# Nanobody variants against an actinomycete glutaredoxin-like protein

The target is a glutaredoxin-like protein from Actinomycetes. The site is a mostly helical face, bordered by loops and strands, and the binder is a nanobody (VHH).

Target sequence: MTDDQDGVVVYWRPMCTFCMKLLTQLRFTDLPYRKVNIWRDPEAAAFVRSVADGNETVPTVTVAGHAMVNPSRKELLAAVREHAPHLLV

Starting nanobody: EVQLVESGGGLVQAGGSLRLSCAASGFTSSIAINDWYRQAPGKQRVVVASIDIEGNTYYSNSVKGRFTISRDNAKNTVYLQMNSLKPEDTAVYYCAATVGVGYDGEPTYWGQGTQVTVSS

Backbone model:
């Protein structure tokens, strides 16, 4: 589906500079996550539109199903502490 | 042909320093991210430092404060300055590059690796 009930999902697309920045930052955390290329997944693209005011705005991140459009690393980690603290071990 | 060629590895005593270089050639697209990875014997290859297109740098906790990544765009060369080396830094060091087209969160190109050995 377009979200993970107990984890982190990063929705991204090729040629997205903010996506590359976020994904690079995440390499240096111990946070497990999954990434979904919305250009190859029409259902994922539709999900992004549903949470980004009809736009395919990326990066869009869900944490235990809670969506954030273009979050900072700080915002993402705060959401993990709140909604999926088990990922911070 | 696209190539990344590492140099500067070698044997060094603990507490010493080395500077690794990664010369890039043959690229027709802009490199968006440059990385240094290392692989210790019997371990998985892990990222130690990255520099993005804006020049922001990122480090693993194990090397933060001791290693510095930098990039000279005029020479198409990326460097890793390694200070205060420890025996646990012993590994094959690989440089890697990501171009923007087709980015999936993994490097697009890899060098052959250069051995760094830190003696106690």
């Amino acid at each position: 589906m377009t979200d993970d009930q107990d984890g982190v999902v990063v929705y991204w697309r090729p040629m997205c500079t903010f996506c590359m920045k976020l994904l690079t930052q995440l390499r240096f955390t111990d946070l497990p996550y999954r990434k979904v290329n919305i250009w190859r997944d029409p259902e994922a693209a539709a999900f992004v539109r549903s949470v980004a005011d009809g736009n395919e705005t990326v990066p869009t991140v869900t944490v235990a199903g809670h969506a954030m459009v273009n979050p900072s690393r700080k915002e993402l980690l705060a959401a993990v502490r709140e909604h999926a603290p088990h990922l911070l071990v | 042909e696209v190539q990344l060629v590492e140099s500067g590895g070698g044997l060094v005593q603990a507490g010493g320093s080395l500077r690794l270089s990664c010369a890039a050639s043959g690229f027709t697209s802009s490199i968006a991210i440059n990385d240094w990875y290392r692989q210790a014997p019997g371990k998985q290859r892990v990222v130690v430092a990255s520099i993005d297109i804006e020049g922001n740098t990122y480090y693993s906790n194990s090397v933060k404060g001791r290693f510095t990544i930098s990039r000279d765009n005029a020479k198409n060369t990326v460097y890793l300055q390694m200070n205060s080396l420890k025996p646990e830094d012993t590994a094959v060091y690989y440089c890697a590059a990501t171009v923007g087209v087709g980015y999936d969160g993994e490097p697009t190109y890899w060098g052959q690796g250069t051995q760094v050995t830190v003696s106690s």

Along the site, the target's M20, T24 and F28 offer surface for nonpolar contact, beside the positive charges of K21 and R27. At the start, the binder's CDR1 and CDR3 loops gather around M20, while CDR2 and framework residue V47 cover F28. Binder D35 forms a salt bridge with target R27, and binder E54 with target K21.

Numbering is sequential along each chain and follows no antibody scheme. All structures and effects on binding are computed, not measured, and may be mistaken. Each trial modifies the baseline, meaning the best design so far.

## 1. N56I and Y103V

With N56I in CDR2 and Y103V in CDR3, the variant underperforms the starting design in silico. Before the swaps, binder Y103 rests against target M20 and binder N56 grazes target K21. Valine may be too short to replace the ring, and isoleucine offers nothing to a lysine's charge. The variant cannot be placed reliably on the target, however, so both explanations are tentative.

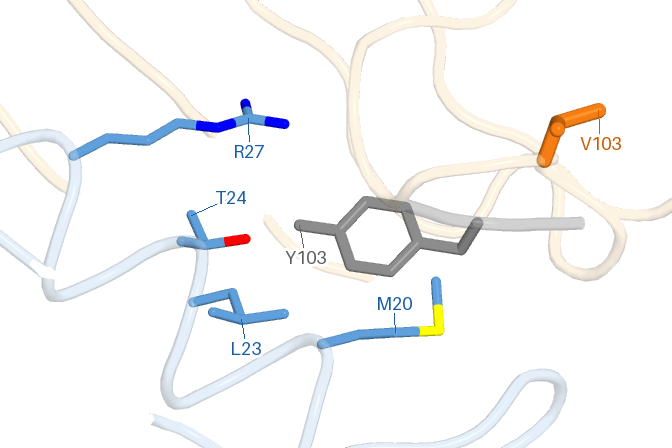
Y103V, with the variant laid onto the earlier pose, showing the old side chain in gray, the new one in orange and target M20, L23, T24 and R27 in blue. These views use one predicted model apiece and draw its polar contacts as dashes; only those that persist from model to model count as bonds in the text.

## 2. Y58G and E106L

Pairing Y58G in CDR2 with E106L in CDR3 gives a design that underperforms by a wide margin. In the baseline, binder Y58 lies across target T24, Q25 and F28, whereas binder E106 only brushes target R27. No dependable model of the new complex emerges. Losing the ring is the likelier cause, though the swaps are not tested separately.

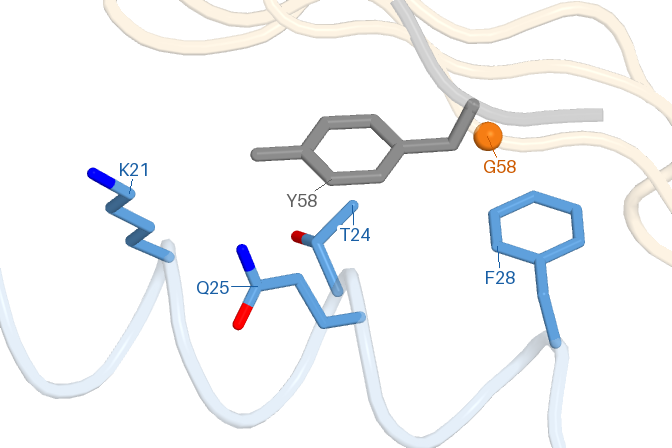
Y58G beside target K21, T24, Q25 and F28.

## 3. Y58F, G100L and P107K

Y58F in CDR2, together with G100L and P107K in CDR3, leaves the design about level with the baseline. Phenylalanine keeps tyrosine's contacts with target T24, Q25 and F28, suggesting that the hydroxyl is dispensable. Binder L100 reaches target M20, while K107 finds no lasting partner. The nanobody also shifts: its D104 gains a salt bridge to target R40, but its I33 leaves M20 and its E54 loses the bridge to K21. The swaps are not kept.

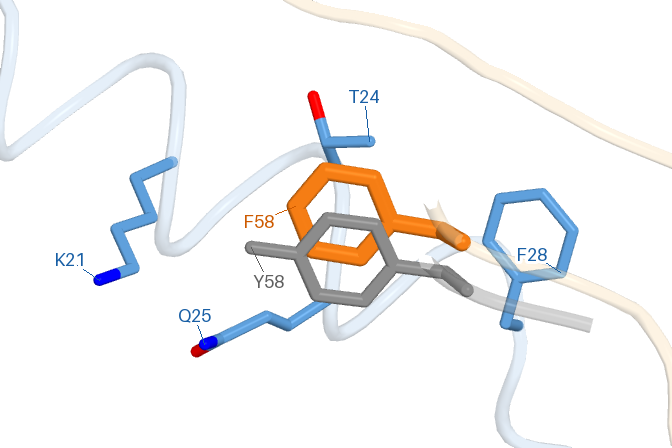
Y58F with target K21, T24, Q25 and F28.

## 4. N56D and G102E

The variant carrying N56D in CDR2 and G102E in CDR3 outperforms the baseline in silico. Where asparagine only skims target K21, aspartate forms a salt bridge with it. The same lysine also gains a bridge from binder D52 and a hydrogen bond from binder Y58. Position 102 has no consistent contact before or after, so the acidic cluster around K21 is the more plausible explanation, without being isolated. Both swaps enter the baseline.

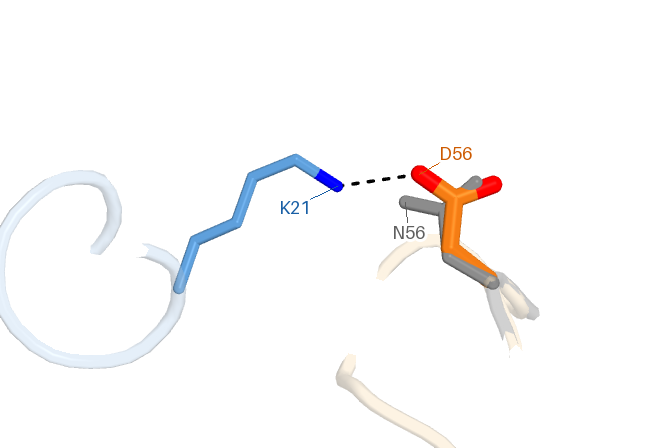
N56D next to target K21.

## 5. Y58Q and P107L

Swapping in Y58Q in CDR2 and P107L in CDR3 makes the design underperform heavily. Baseline Y58 hydrogen-bonds to target K21 and covers T24, Q25 and F28, while binder P107 leans on target R27. Glutamine lacks the broad ring, and replacing proline may loosen the loop. The variant's placement is too uncertain to show which matters.

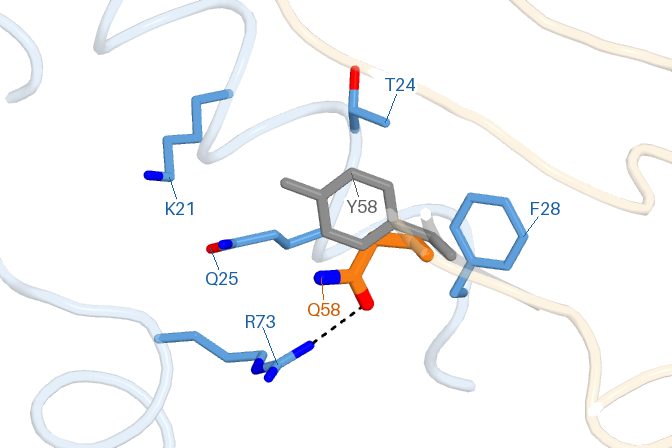
Y58Q among target K21, T24, Q25, F28 and R73.

## 6. Y103R and P107L

The CDR3 swaps Y103R and P107L together underperform the baseline. Binder Y103 sits against a hydrophobic patch formed by target W12, M20 and L23. Arginine gives this up for a backbone hydrogen bond to target R40, and L107 loses proline's contact with target R27. Binder Y37 gains a hydrogen bond to R27, but the new polar contacts apparently do not repay the lost nonpolar ones.

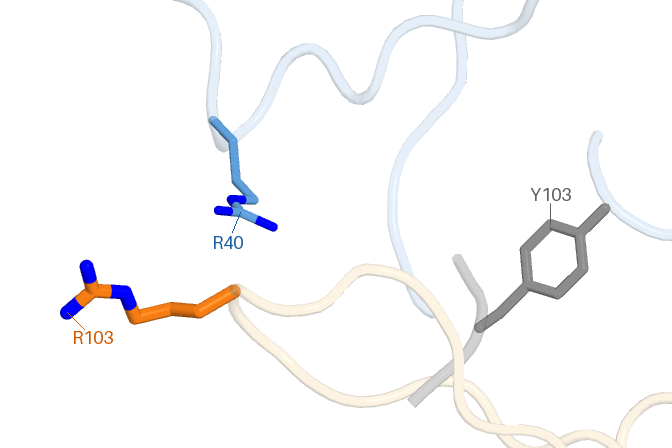
Y103R near target R40, with the old binder laid onto the new pose.

## 7. Y103R and D104K

When Y103R comes with D104K, its CDR3 neighbor, the design underperforms sharply in silico. The swaps remove the ring that meets target W12, M20 and L23, and reverse the charge of an aspartate at the fringe of target W12 and K35. Repulsion from the target's K35 and R40 is a reasonable guess, but there is no trustworthy pose to check it against.

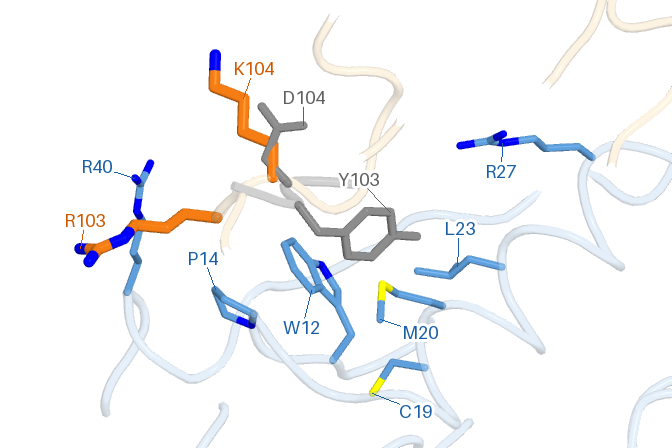
Y103R and D104K, with the variant laid onto the earlier pose beside target W12, P14, C19, M20, L23, R27 and R40.

## 8. Y58D and V101L

Y58D in CDR2 plus V101L in CDR3 roughly matches the baseline. Of tyrosine's partners, aspartate keeps only target F28, but it adds a salt bridge to target R73. Leucine has less contact with target M15 than valine does, and binder D35 and D56 lose their salt bridges. The R73 bridge and new contacts elsewhere, including binder Y37 with target R27, may compensate, so a ring at 58 is not strictly required. Neither swap is retained.

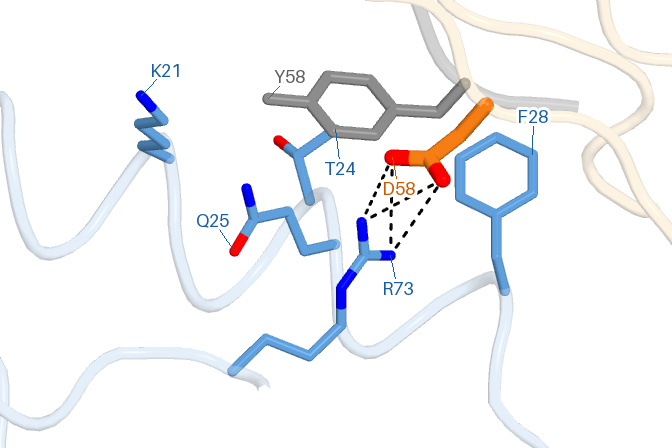
Y58D with target K21, T24, Q25, F28 and R73.

## 9. I53T and Y59L

Making I53T and Y59L in CDR2 changes the result little. Binder I53 has only a glancing contact with target T17, which threonine loses, and position 59 stays at the edge of target F28 with either side chain. Both positions seem peripheral in this pose. The baseline stands.

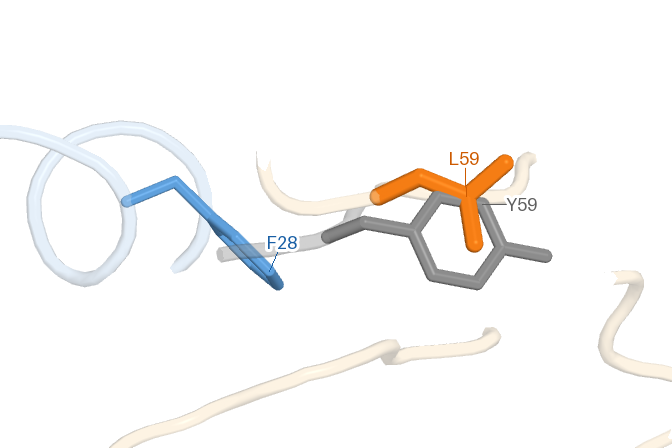
Y59L beside target F28.

## 10. E54Y

On its own, E54Y in CDR2 performs on a par with the baseline. Glutamate's salt bridge to target K21 gives way to a hydrogen bond with T17 and close contact with F18 and K21. This looks like an even trade, perhaps because binder D52 and D56 remain available to balance the lysine. E54 stays.

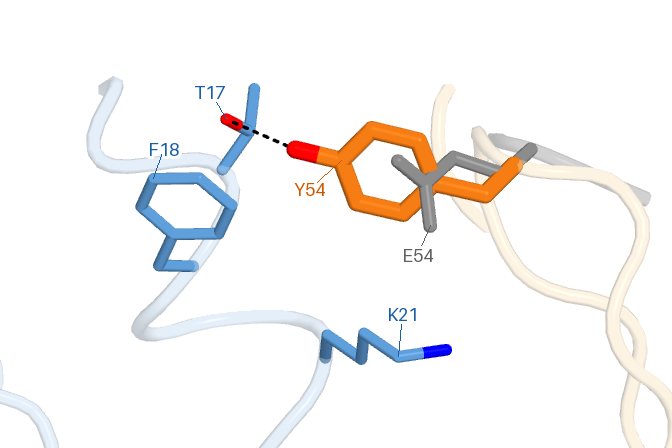
E54Y with target T17, F18 and K21.

## 11. D52T and Y58F

A design with D52T and Y58F, both in CDR2, comes out about even with the baseline. Threonine loses aspartate's salt bridge to target K21, and the bridges from binder E54 to K21 and binder E106 to target K35 also disappear. Phenylalanine cannot hydrogen-bond to K21 but lies against it, while still covering target T24, Q25 and F28. The contacts do not fully explain why these losses cost so little. The swaps are set aside.

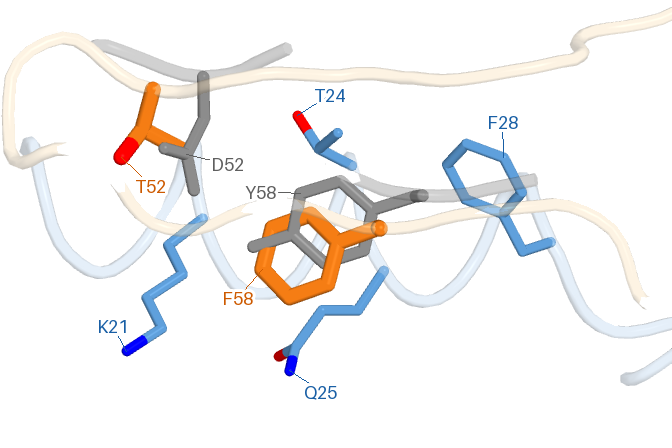
Y58F and D52T alongside target K21, T24, Q25 and F28.

## 12. D35W and D104I

With D35W in CDR1 and D104I in CDR3, the design outperforms the baseline in silico. Tryptophan exchanges the salt bridge to target R27 for close contact with T24 and R27. Isoleucine, replacing an aspartate that hardly reaches the target, settles among W12, C19, M20 and L23 and makes a backbone hydrogen bond to target K35. Covering that hydrophobic patch plausibly helps, even as binder Y103 leaves W12, but the credit cannot be divided. Both swaps carry forward.

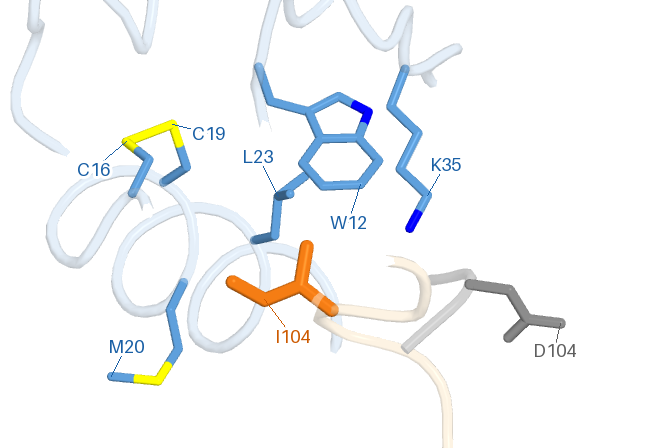
D104I among target W12, C16, C19, M20, L23 and K35, with the old binder laid onto the new pose.

## 13. A32L

The single CDR1 swap A32L outperforms the baseline. Leucine, like alanine, makes only marginal contact with target M20, so direct contacts do not explain the gain. Elsewhere, target R27 acquires a backbone hydrogen bond from binder G105 and loses its bond to binder Y37. The larger side chain may influence how the loops sit. L32 joins the baseline.

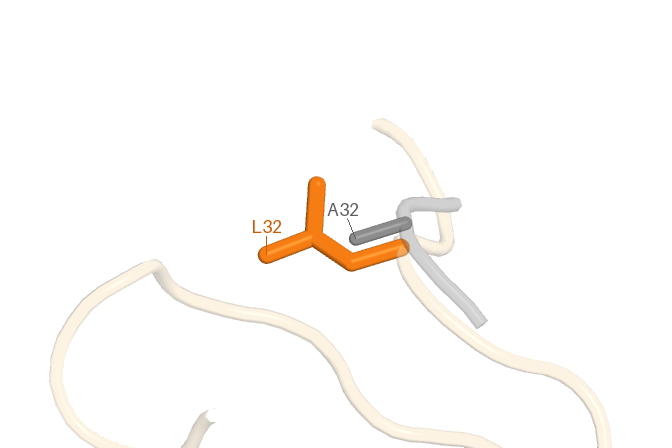
A32L, with no target residue close enough to be drawn.

## 14. W35Q and V101M

Combining W35Q in CDR1 with V101M in CDR3 yields a variant that greatly underperforms. Glutamine keeps only a trace of contact with target R27, where tryptophan covers both T24 and R27. Methionine extends valine's contact with target P14 to W12 and M20, but binder I104 loses W12 and C19. The smaller residue at 35, competition for the hydrophobic patch, or both could be responsible.

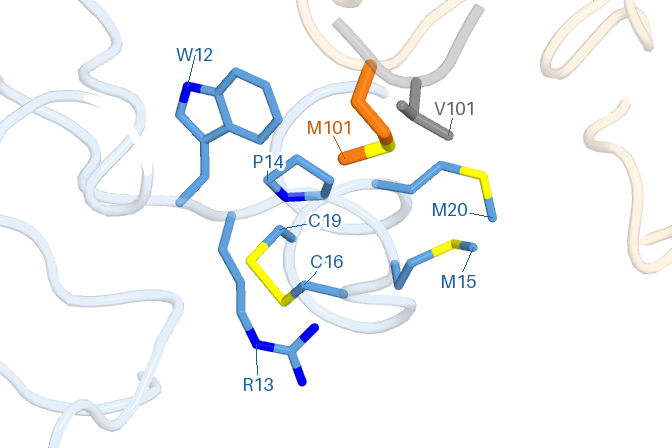
V101M with target W12, R13, P14, M15, C16, C19 and M20.

## 15. S50V and Y58G

S50V and Y58G, both in CDR2, underperform the baseline by a large margin in silico. Valine adds target T24 to serine's contact with F28, and binder S60 also meets F28. Glycine, however, gives up T24 and Q25 and scarcely reaches F28. As in trial 2, removing the side chain at 58 is the probable cause, and the neighbors' new contacts do not appear to substitute.

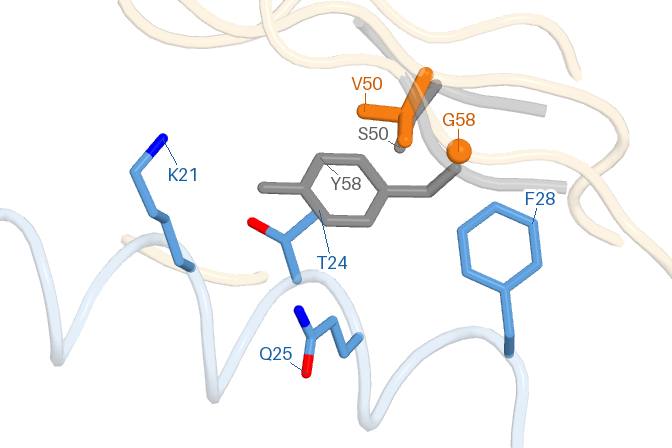
Y58G and S50V beside target K21, T24, Q25 and F28.

## 16. W35D and E54F

The design with W35D in CDR1 and E54F in CDR2 underperforms severely. Aspartate restores the salt bridge to target R27 at the expense of tryptophan's broad contact. Phenylalanine lies against target T17 and M20, giving up glutamate's bridge to K21. Binder D52 also loses M20 and K21, and binder I104 loses target W12. Since a ring at 54 is tolerated in trial 10, the cost may come from these combined losses.

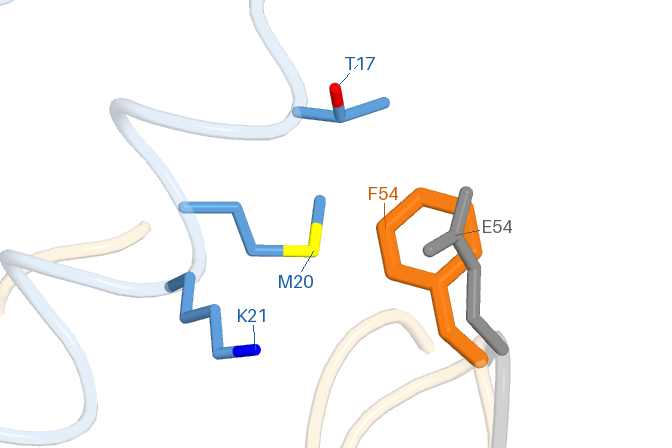
E54F near target T17, M20 and K21.

## 17. W35D, I104D and G105R

Together, W35D in CDR1 and I104D and G105R in CDR3 outperform the baseline in silico. Binder D35 again bridges to target R27. D104 leaves the hydrophobic patch for a salt bridge with target K35 and a backbone hydrogen bond to R27. R105 keeps glycine's backbone bond to R27, hydrogen-bonds to the backbone of target L26, T29 and L31, and rests against target Y33.

Arginine is well suited to donating hydrogen bonds to the carbonyls exposed where a helix ends. That may explain the gain, though no trial tests G105R alone. All three swaps are kept, returning positions 35 and 104 to their starting residues.

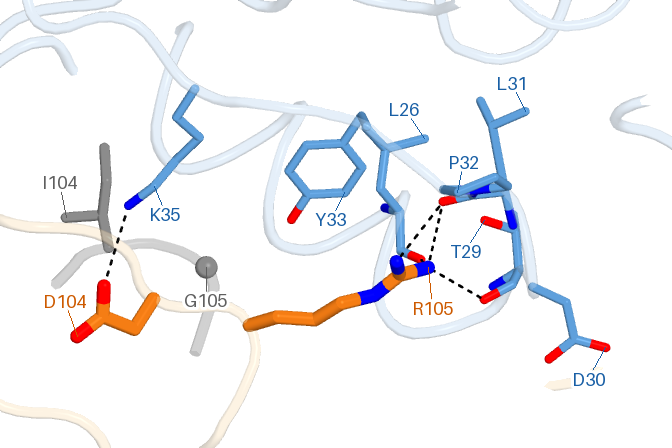
G105R and I104D with target L26, T29, D30, L31, P32, Y33 and K35.

## 18. D52G

D52G, a lone swap in CDR2, underperforms the baseline. Aspartate touches target M20 and forms a salt bridge with K21. Glycine does neither, and binder D56 loses its own bridge to K21. Because threonine is tolerated here in trial 11, albeit in a different background, the cost may reflect the missing side chain and the disturbed neighbor more than charge alone.

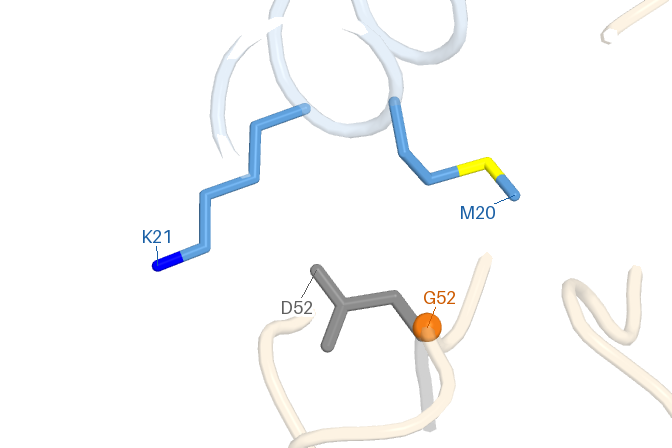
D52G beside target M20 and K21.

## 19. E102L and P107Y

With E102L and P107Y in CDR3, the variant underperforms in silico. In this baseline, binder E102 lies against target W12 and makes a backbone hydrogen bond to target K35, while binder P107 skims target R27. Neither replacement holds a consistent contact. The nanobody repositions, bringing its D104 to target N37 and W39, while its I33 and T98 lose contacts with R27 and its I53 leaves M20. The swaps may alter the shape of CDR3, and neither is kept.

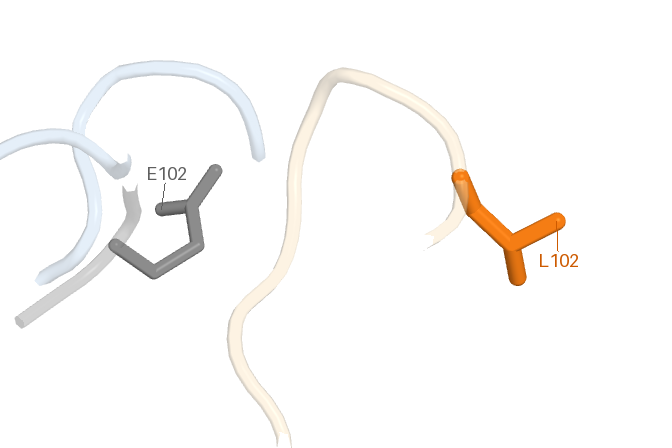
E102L, with the old binder laid onto the new pose and no target residue near enough to be drawn.

## The overall best design and what the target favors

The best design is the one from trial 17: EVQLVESGGGLVQAGGSLRLSCAASGFTSSILINDWYRQAPGKQRVVVASIDIEGDTYYSNSVKGRFTISRDNAKNTVYLQMNSLKPEDTAVYYCAATVGVEYDREPTYWGQGTQVTVSS

It differs from the start by A32L, N56D, G102E and G105R. It far outperforms the start in silico, and its interface is predicted with confidence.

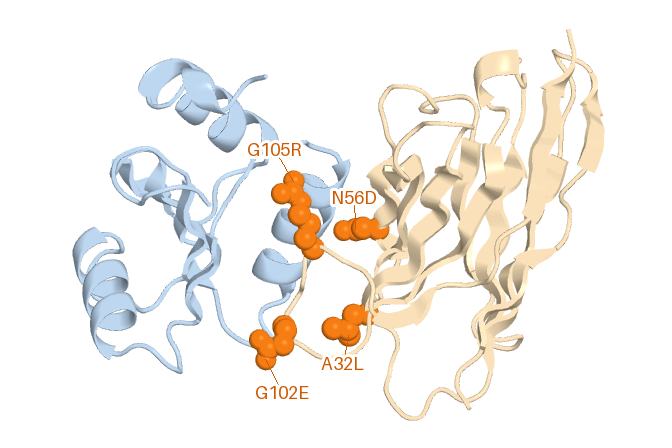
The whole final complex, with the target in pale blue, the binder in pale orange and the side chains that differ from the start as orange spheres.

In CDR2, the predictions favor acidic side chains around target K21, supplied by D52, E54 and D56. Individual charges can be traded, as with tyrosine at 54, but glycine at 52 is disfavored. At binder position 58, tyrosine or phenylalanine covers target T24, Q25 and F28, with V47, S50 and S60 supporting it at F28. Aspartate is tolerated at 58 in a variant where it reaches target R73.

In CDR3, the predictions favor a large hydrophobic group on target W12, C19, M20 and L23. Binder Y103 fills that role in the final design and also hydrogen-bonds to the backbone of target M15 and C16. Beside it, binder E102 and D104 engage target K35, and R105 reaches the backbone at the helix end. In CDR1, leucine is favored at 32 for reasons the contacts leave open. Binder position 35 faces target R27 and seems to depend on context: tryptophan does well alongside I104, and aspartate alongside D104 and R105.

The predictions argue against glycine or glutamine at binder position 58, glutamine at 35, valine or arginine at 103, and especially positive charges at both 103 and 104. Leucine at 102 and leucine or tyrosine at 107 also appear only in underperforming variants. All of these come from combined swaps, so they are cautions about the combinations more than verdicts on single residues.